Mutating a minibinder against a helical cytoplasmic protein

The target is a cytoplasmic protein, or possibly one domain of it: MDYNYSDELKTRLRRIEGQVRGVLRLMDEGQSCKDVVSQLSAVRNASDKAIAQIVAENLQRCILEEQEAGGDTDKFVKEAIQLLVKSR

The site is mostly helical, with hydrophobic side chains bordered by charged ones. The starting binder has 84 residues and three helices: DDDEDEEEEEEDEEEIEEIKEEIEEKAEEIFEVLIRLGPKGNEEEARRIKRIFDEAAEEIEDVDDLDLLLEFAEALAELLEEQQ

Predicted structure:
Amino acid sequence: MDYNYSDELKTRLRRIEGQVRGVLRLMDEGQSCKDVVSQLSAVRNASDKAIAQIVAENLQRCILEEQEAGGDTDKFVKEAIQLLVKSR
Amino acid sequence: DDDEDEEEEEEDEEEIEEIKEEIEEKAEEIFEVLIRLGPKGNEEEARRIKRIFDEAAEEIEDVDDLDLLLEFAEALAELLEEQQ
């Protein structure tokens, strides 16, 4: 199965890349541990949002395909939720 | 002889309950979109999907996992609304 990831998702990842560079800059400047951890926590939160988006885009595709074929979509919803919880 | 542990448990339960309510609201939005935009006779499937979200929200105890479930429900609702 060939997965297709949206340009929006890739843009989220590029923003995360910039945020990580920002954390490194704080470290190089000798900023407080509190400031570094706070910024890194923002990176973690942005990553969680990207994970949710990845899974939501995949599930949306599965729902549309299964509606066309007349398949059972609730199993895919359960699997998506399990994937989210296990990724942590 | 310190009772601070009881106060911390009450605060966590309030936060968890708020997130669960938000998940239920998004699951209702997902249900409504599926009914309106899906083929005739899909109401039972849409209802099962909503139930899966509601049951997951009740079963998950970790606040960070609940927040991730909410993020997912929000993203899915937006994607479905954009289709039609």
């Amino acid at each position: 199965m060939d997965y297709n990831y949206s340009d929006e998702l890739k843009t989220r990842l590029r923003r995360i890349e910039g945020q990580v560079r920002g954390v490194l800059r704080l470290m190089d400047e000798g900023q407080s541990c509190k400031d570094v951890v706070s910024q890194l926590s923002a990176v973690r939160n942005a990553s969680d949002k990207a994970i949710a988006q990845i899974v939501a885009e995949n599930l949306q595709r599965c729902i549309l395909e299964e509606q066309e074929a007349g398949g059972d979509t609730d199993k895919f919803v359960k699997e998506a939720i399990q994937l989210l919880v296990k990724s942590r | 002889d310190d009772d601070e542990d009881e106060e911390e448990e009450e605060e966590d339960e309030e936060e968890i309950e708020e997130i669960k309510e938000e998940i239920e609201e998004k699951a209702e939005e997902i249900f409504e979109v599926l009914i309106r935009l899906g083929p005739k006779g899909n109401e039972e499937e849409a209802r099962r999907i909503k139930r899966i979200f509601d049951e997951a929200a009740e079963e998950i105890e970790d606040v960070d996992d609940l927040d991730l479930l909410l993020e997912f429900a929000e993203a899915l609702a937006e994607l479905l609304e954009e289709q039609q």

All structures and binding effects here are computed predictions, not experimental findings. Each mutant is made from the current lead, initially the starting design. Mutations always refer to the binder.

The first mutant combines R48K, F53K and D65G. In helix 2, Arg48 forms salt bridges with target Asp72 and Asp74, and Phe53 touches target Val77 and Ile81. In helix 3, Asp65 pairs with target Arg88. For predicted binding, the set is strongly detrimental. No reliable pose emerges, so contacts cannot explain why.

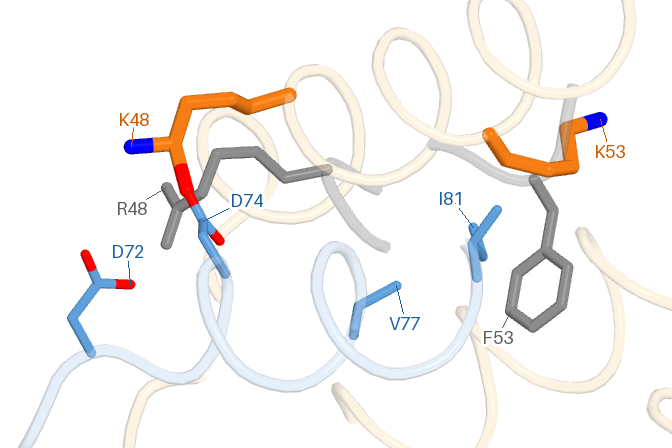
R48K and F53K, old side chains gray and new ones orange, with target Asp72, Asp74, Val77 and Ile81 in blue. The close-ups each come from a single predicted structure, whose polar contacts are dashed; the text follows the consensus of the predictions, so the two can differ.

L69Y changes a helix 3 leucine resting on target Ile81. The prediction classes it as affinity-enhancing, and it becomes the current lead. Tyr69 keeps that contact and reaches target Leu84, so the larger ring probably covers more of this hydrophobic patch.

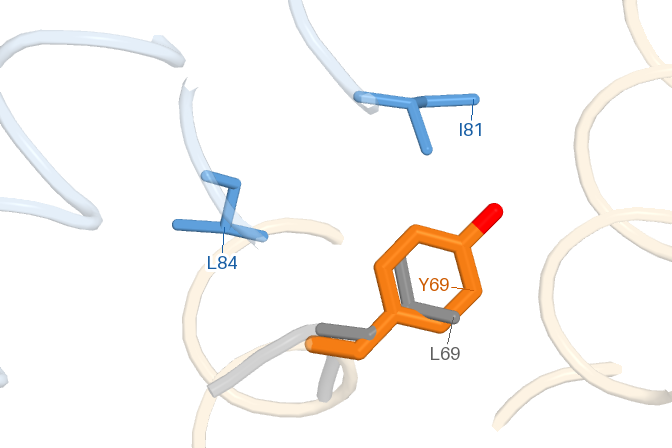
L69Y with target Ile81 and Leu84.

Next come L37I, F72N and L76F. Leu37 in helix 1 has no stable contact. In helix 3, Phe72 sits among target Ala52, Val55, Ala56, Leu59 and Leu84, while Leu76 meets target Ala56, Leu59 and Gln60. The result is predicted to bind far more loosely, with no dependable pose. Burying polar asparagine is a plausible cost, though it is not tested alone.

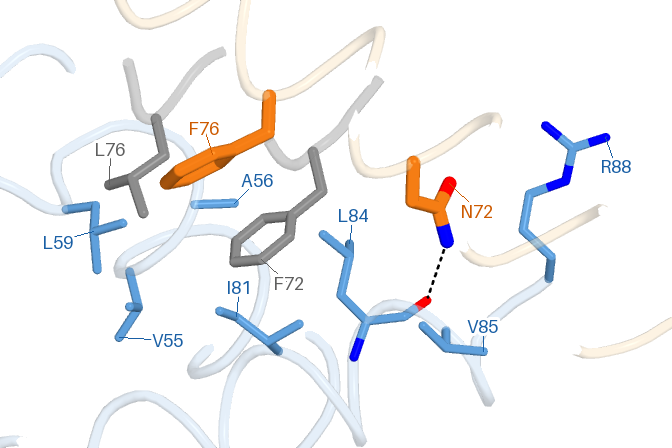
F72N and L76F with target Val55, Ala56, Leu59, Ile81 and Leu84.

I60K, F72L and L79F alter a loop isoleucine grazing target Val85, the same Phe72, and a helix 3 leucine against target Ala56, Glu57 and Gln60. The modelled effect on binding is severely detrimental. The pose is uncertain, but leucine may be too small to replace the Phe72 ring.

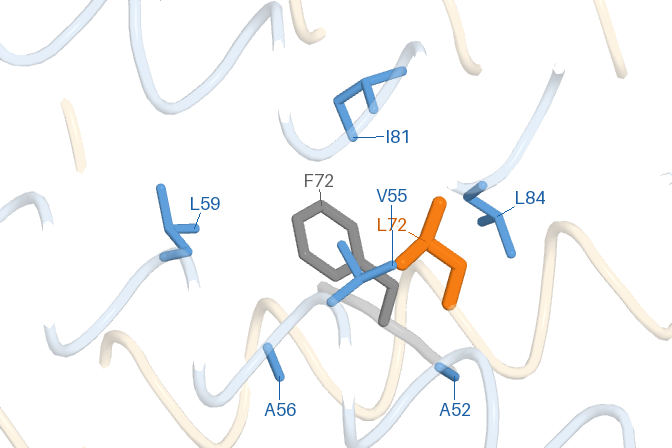
F72L with target Ala52, Val55, Ala56, Leu59 and Leu84.

Another mutant carries E45Q, L76V and L79F. Glu45 in helix 2 hydrogen-bonds to target Thr73, and both leucines touch target Ala56 and Gln60. Its computed classification is affinity-reducing. Gln45 bonds instead to target Gln67 and Gly71, Phe79 adds target Gln53 but loses a backbone hydrogen bond, and Val76 keeps only target Ala56. Thinner packing by valine may contribute.

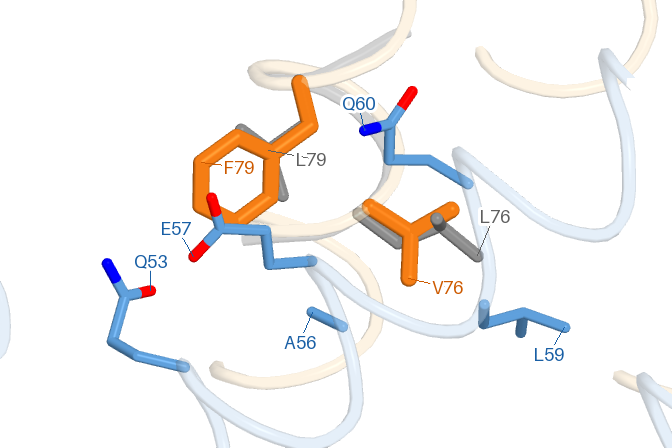
L79F and L76V with target Gln53, Ala56, Glu57, Leu59 and Gln60.

L37Y, G38Y and L76I replace the unengaged Leu37, a loop glycine brushing target Gln67, and Leu76 beside target Leu59. A much looser binder is predicted. Tyr37 finds no steady partner, Tyr38 meets target Leu64 and Gln67, and Ile76 keeps leucine's partners. Binder Tyr69 and Phe72 lose some packing, but that hardly explains so large a drop.

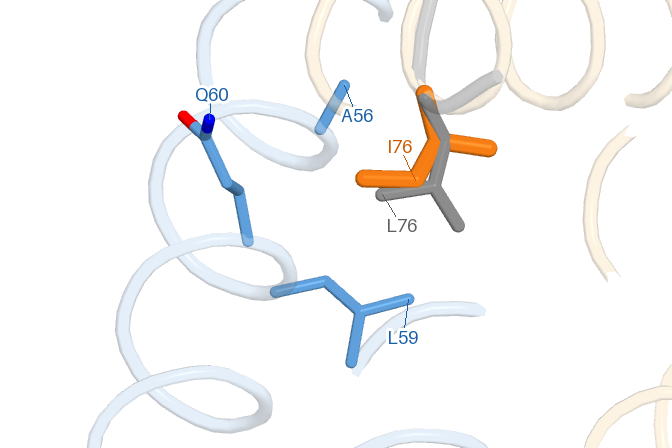
L76I with target Ala56, Leu59 and Gln60.

R48Y, F53Y and L76V change residues whose target partners include Asp74, Val77 and Leu59, respectively. As far as predicted binding goes, they are very detrimental. The complex cannot be placed confidently, so lost Arg48 salt bridges and valine's shorter reach are only suspects.

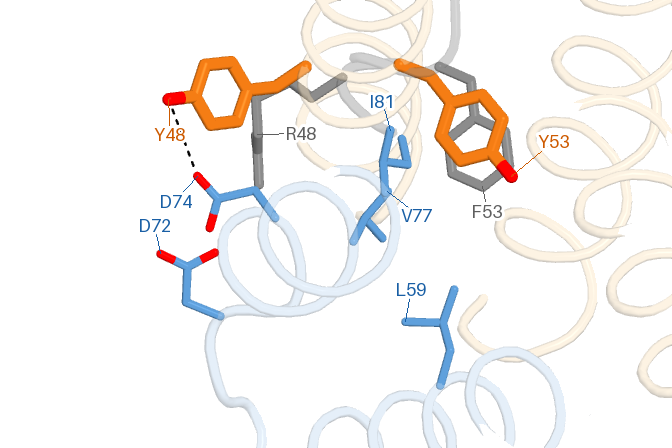
R48Y and F53Y with target Asp72, Asp74, Val77 and Ile81.

L37V, D65N and L80R affect the unengaged Leu37, the Asp65 bridge to target Arg88, and a helix 3 leucine skimming target Gln60. The set is predicted to be sharply affinity-reducing. There is no trustworthy pose to show which mutation matters.

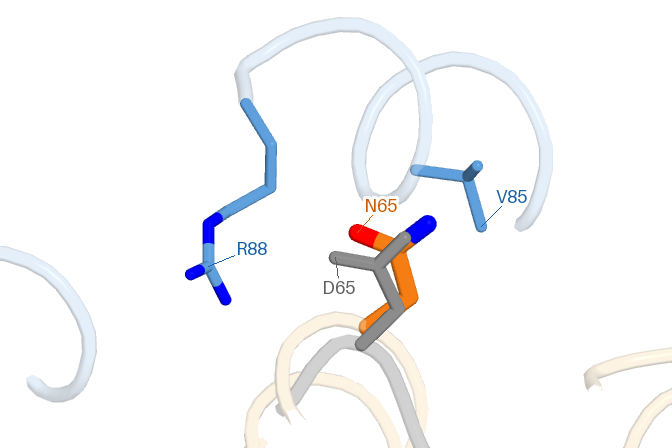
D65N with target Val85 and Arg88.

E78K reverses a helix 3 charge that has no lasting target contact. Predicted binding is neither tighter nor looser, and the mutation is not kept. Lys78 also lacks a steady partner, which probably explains the tolerance.

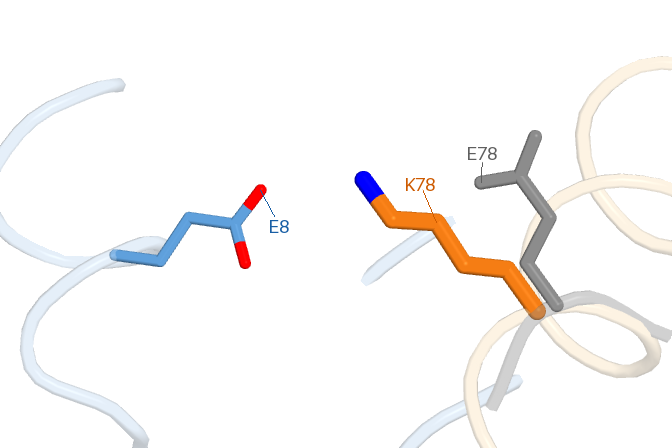
E78K with target Glu8.

D65G, L68E and F72L all fall in helix 3. Asp65 pairs with target Arg88, Leu68 touches target Asp48, Leu84 and Arg88, and Phe72 occupies the hydrophobic patch. Together they are highly detrimental to computed binding, leaving no credible pose. Glu68 might repel target Asp48, and the Phe72 ring is again missing.

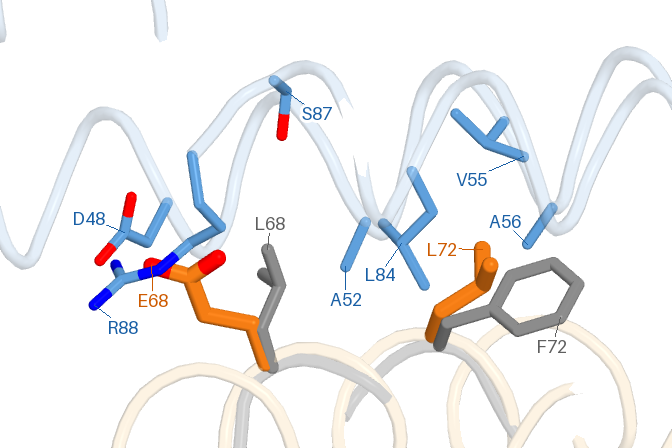
F72L and L68E laid onto the earlier design's pose, with target Asp48, Ala52, Val55, Leu84 and Arg88.

Now take I52W, D64S and L68V. Ile52 in helix 2 lies against target Asp74, Val77 and Lys78, Asp64 in helix 3 pairs with target Arg88, and Leu68 spans target Asp48, Leu84 and Arg88. The predicted class is affinity-reducing. Trp52 keeps the same partners, Ser64 loses the salt bridge, and Val68 retains only target Asp48. Reduced packing at 68 is one possible cause.

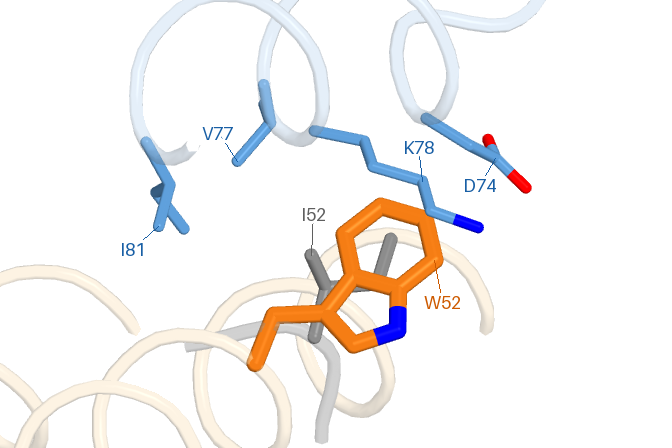
I52W with target Asp74, Val77, Lys78 and Ile81.

L79S shortens the leucine covering target Ala56, Glu57 and Gln60. It is expected to give a looser binder than the current lead. Ser79 touches only target Gln60, and its hydrogen bond there apparently cannot repay the lost packing.

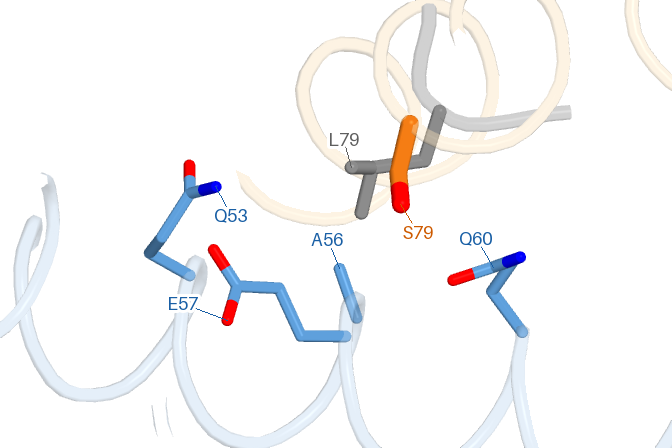
L79S with target Gln53, Ala56, Glu57 and Gln60.

G38W, E45A and A75Q come together. Gly38 brushes target Gln67, Glu45 bonds to target Thr73 but lies near the like-charged Asp72, and Ala75 in helix 3 grazes target Gln53 and Ala56. For modelled binding the set is beneficial, and all three join the current lead. Trp38 contacts target Ala69 and Thr73 and hydrogen-bonds to the target's Glu66 backbone. Ala45 also meets target Ala69, while Gln75 stays peripheral. Added packing and relieved repulsion could both help.

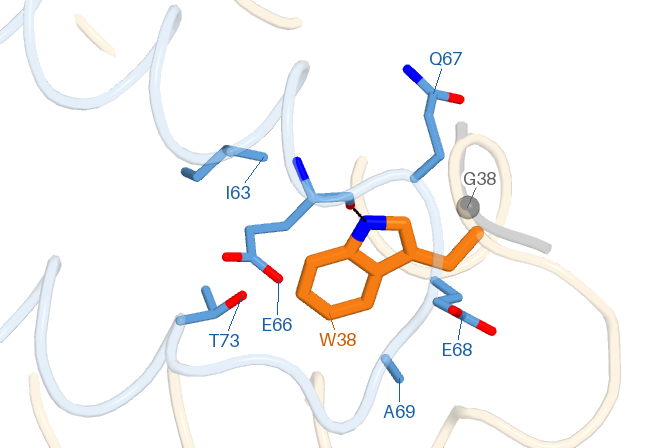
G38W with target Glu66, Gln67, Ala69 and Thr73.

K20R, I60M and D65S change a helix 1 lysine without stable contacts, the loop residue near target Val85, and the aspartate paired with target Arg88. A tighter binder is predicted, and this becomes the current lead. Arg20 stays unengaged, Met60 skims target Ile81 and Val85, and Ser65 gives up the salt bridge. These contacts do not explain the gain.

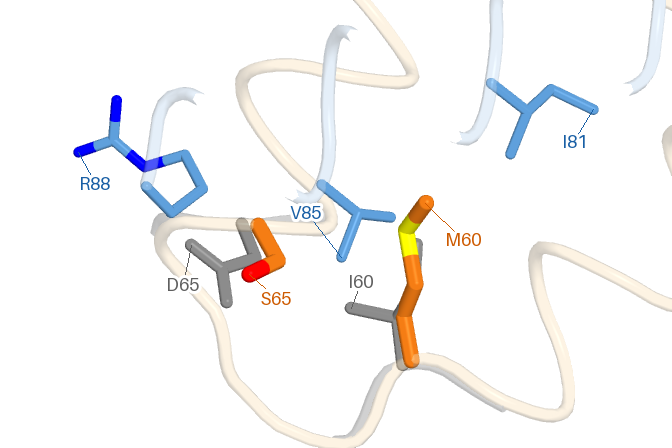
D65S and I60M with target Ile81, Val85 and Arg88.

F53L, E78K and Q83K replace the ring on target Val77, the unengaged Glu78, and a helix 3 glutamine on target Leu64. The mutant is computed to be affinity-neutral and is not kept. Leu53 and Lys83 retain those partners, and Lys78 only grazes target Glu8. Position 53 seems not to require a ring.

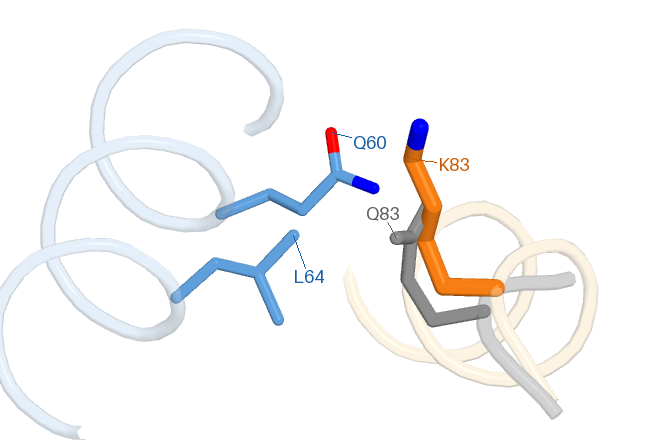
Q83K with target Gln60 and Leu64.

I49K puts a charge where a helix 2 isoleucine touches target Thr73 and Val77. Predicted binding is looser. The binder's Lys49 keeps both contacts, hydrogen-bonds to target Thr73 and pairs with target Asp74, but binder Leu34, Trp38 and Leu80 lose packing. Those losses, and perhaps partial burial of the charge, may outweigh the new bonds.

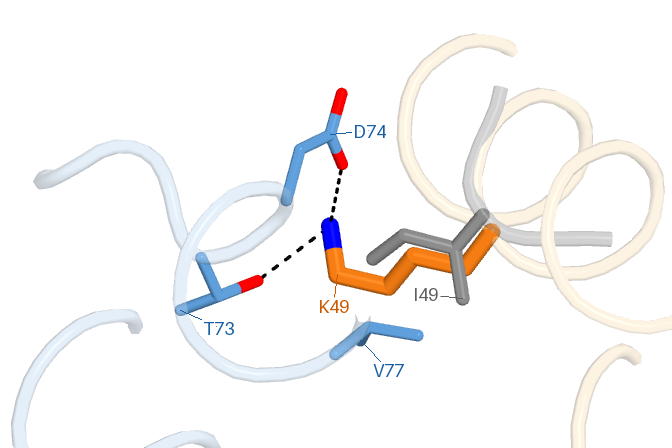
I49K with target Thr73, Asp74 and Val77.

The best design carries K20R, G38W, E45A, I60M, D65S, L69Y and A75Q. It has a confidently modelled interface and is predicted to bind far better than the start: DDDEDEEEEEEDEEEIEEIREEIEEKAEEIFEVLIRLWPKGNEEAARRIKRIFDEAAEEMEDVDSLDLYLEFAEQLAELLEEQQ

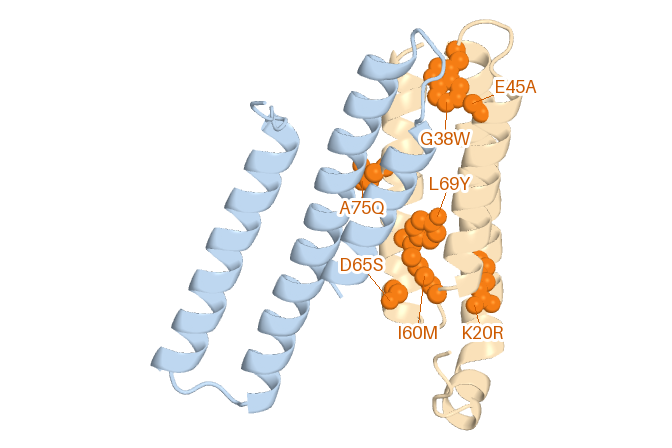
The final complex, target pale blue and binder pale orange, with side chains that differ from the start as orange spheres.

The predictions favor a hydrophobic face on binder helix 3: Phe72 among target Ala52, Val55, Ala56, Leu59 and Leu84, leucines at 68, 76 and 79, and Tyr69 on target Ile81. Single mutations support Tyr69 and Leu79, while the others are inferred from combinations. On helix 2, they favor isoleucine over lysine at 49 and accept phenylalanine or leucine at 53, both against target Val77, with Arg48 retained beside target Asp74. Binder Trp38 and Ala45 are favored as part of a set with Gln75.

The changes to avoid, on these predictions, are shrinking the central hydrophobic side chains or making them polar. Salt bridges look like a weaker guide: one mutant improves while losing the bridge at binder position 65, and another worsens while gaining one at 49.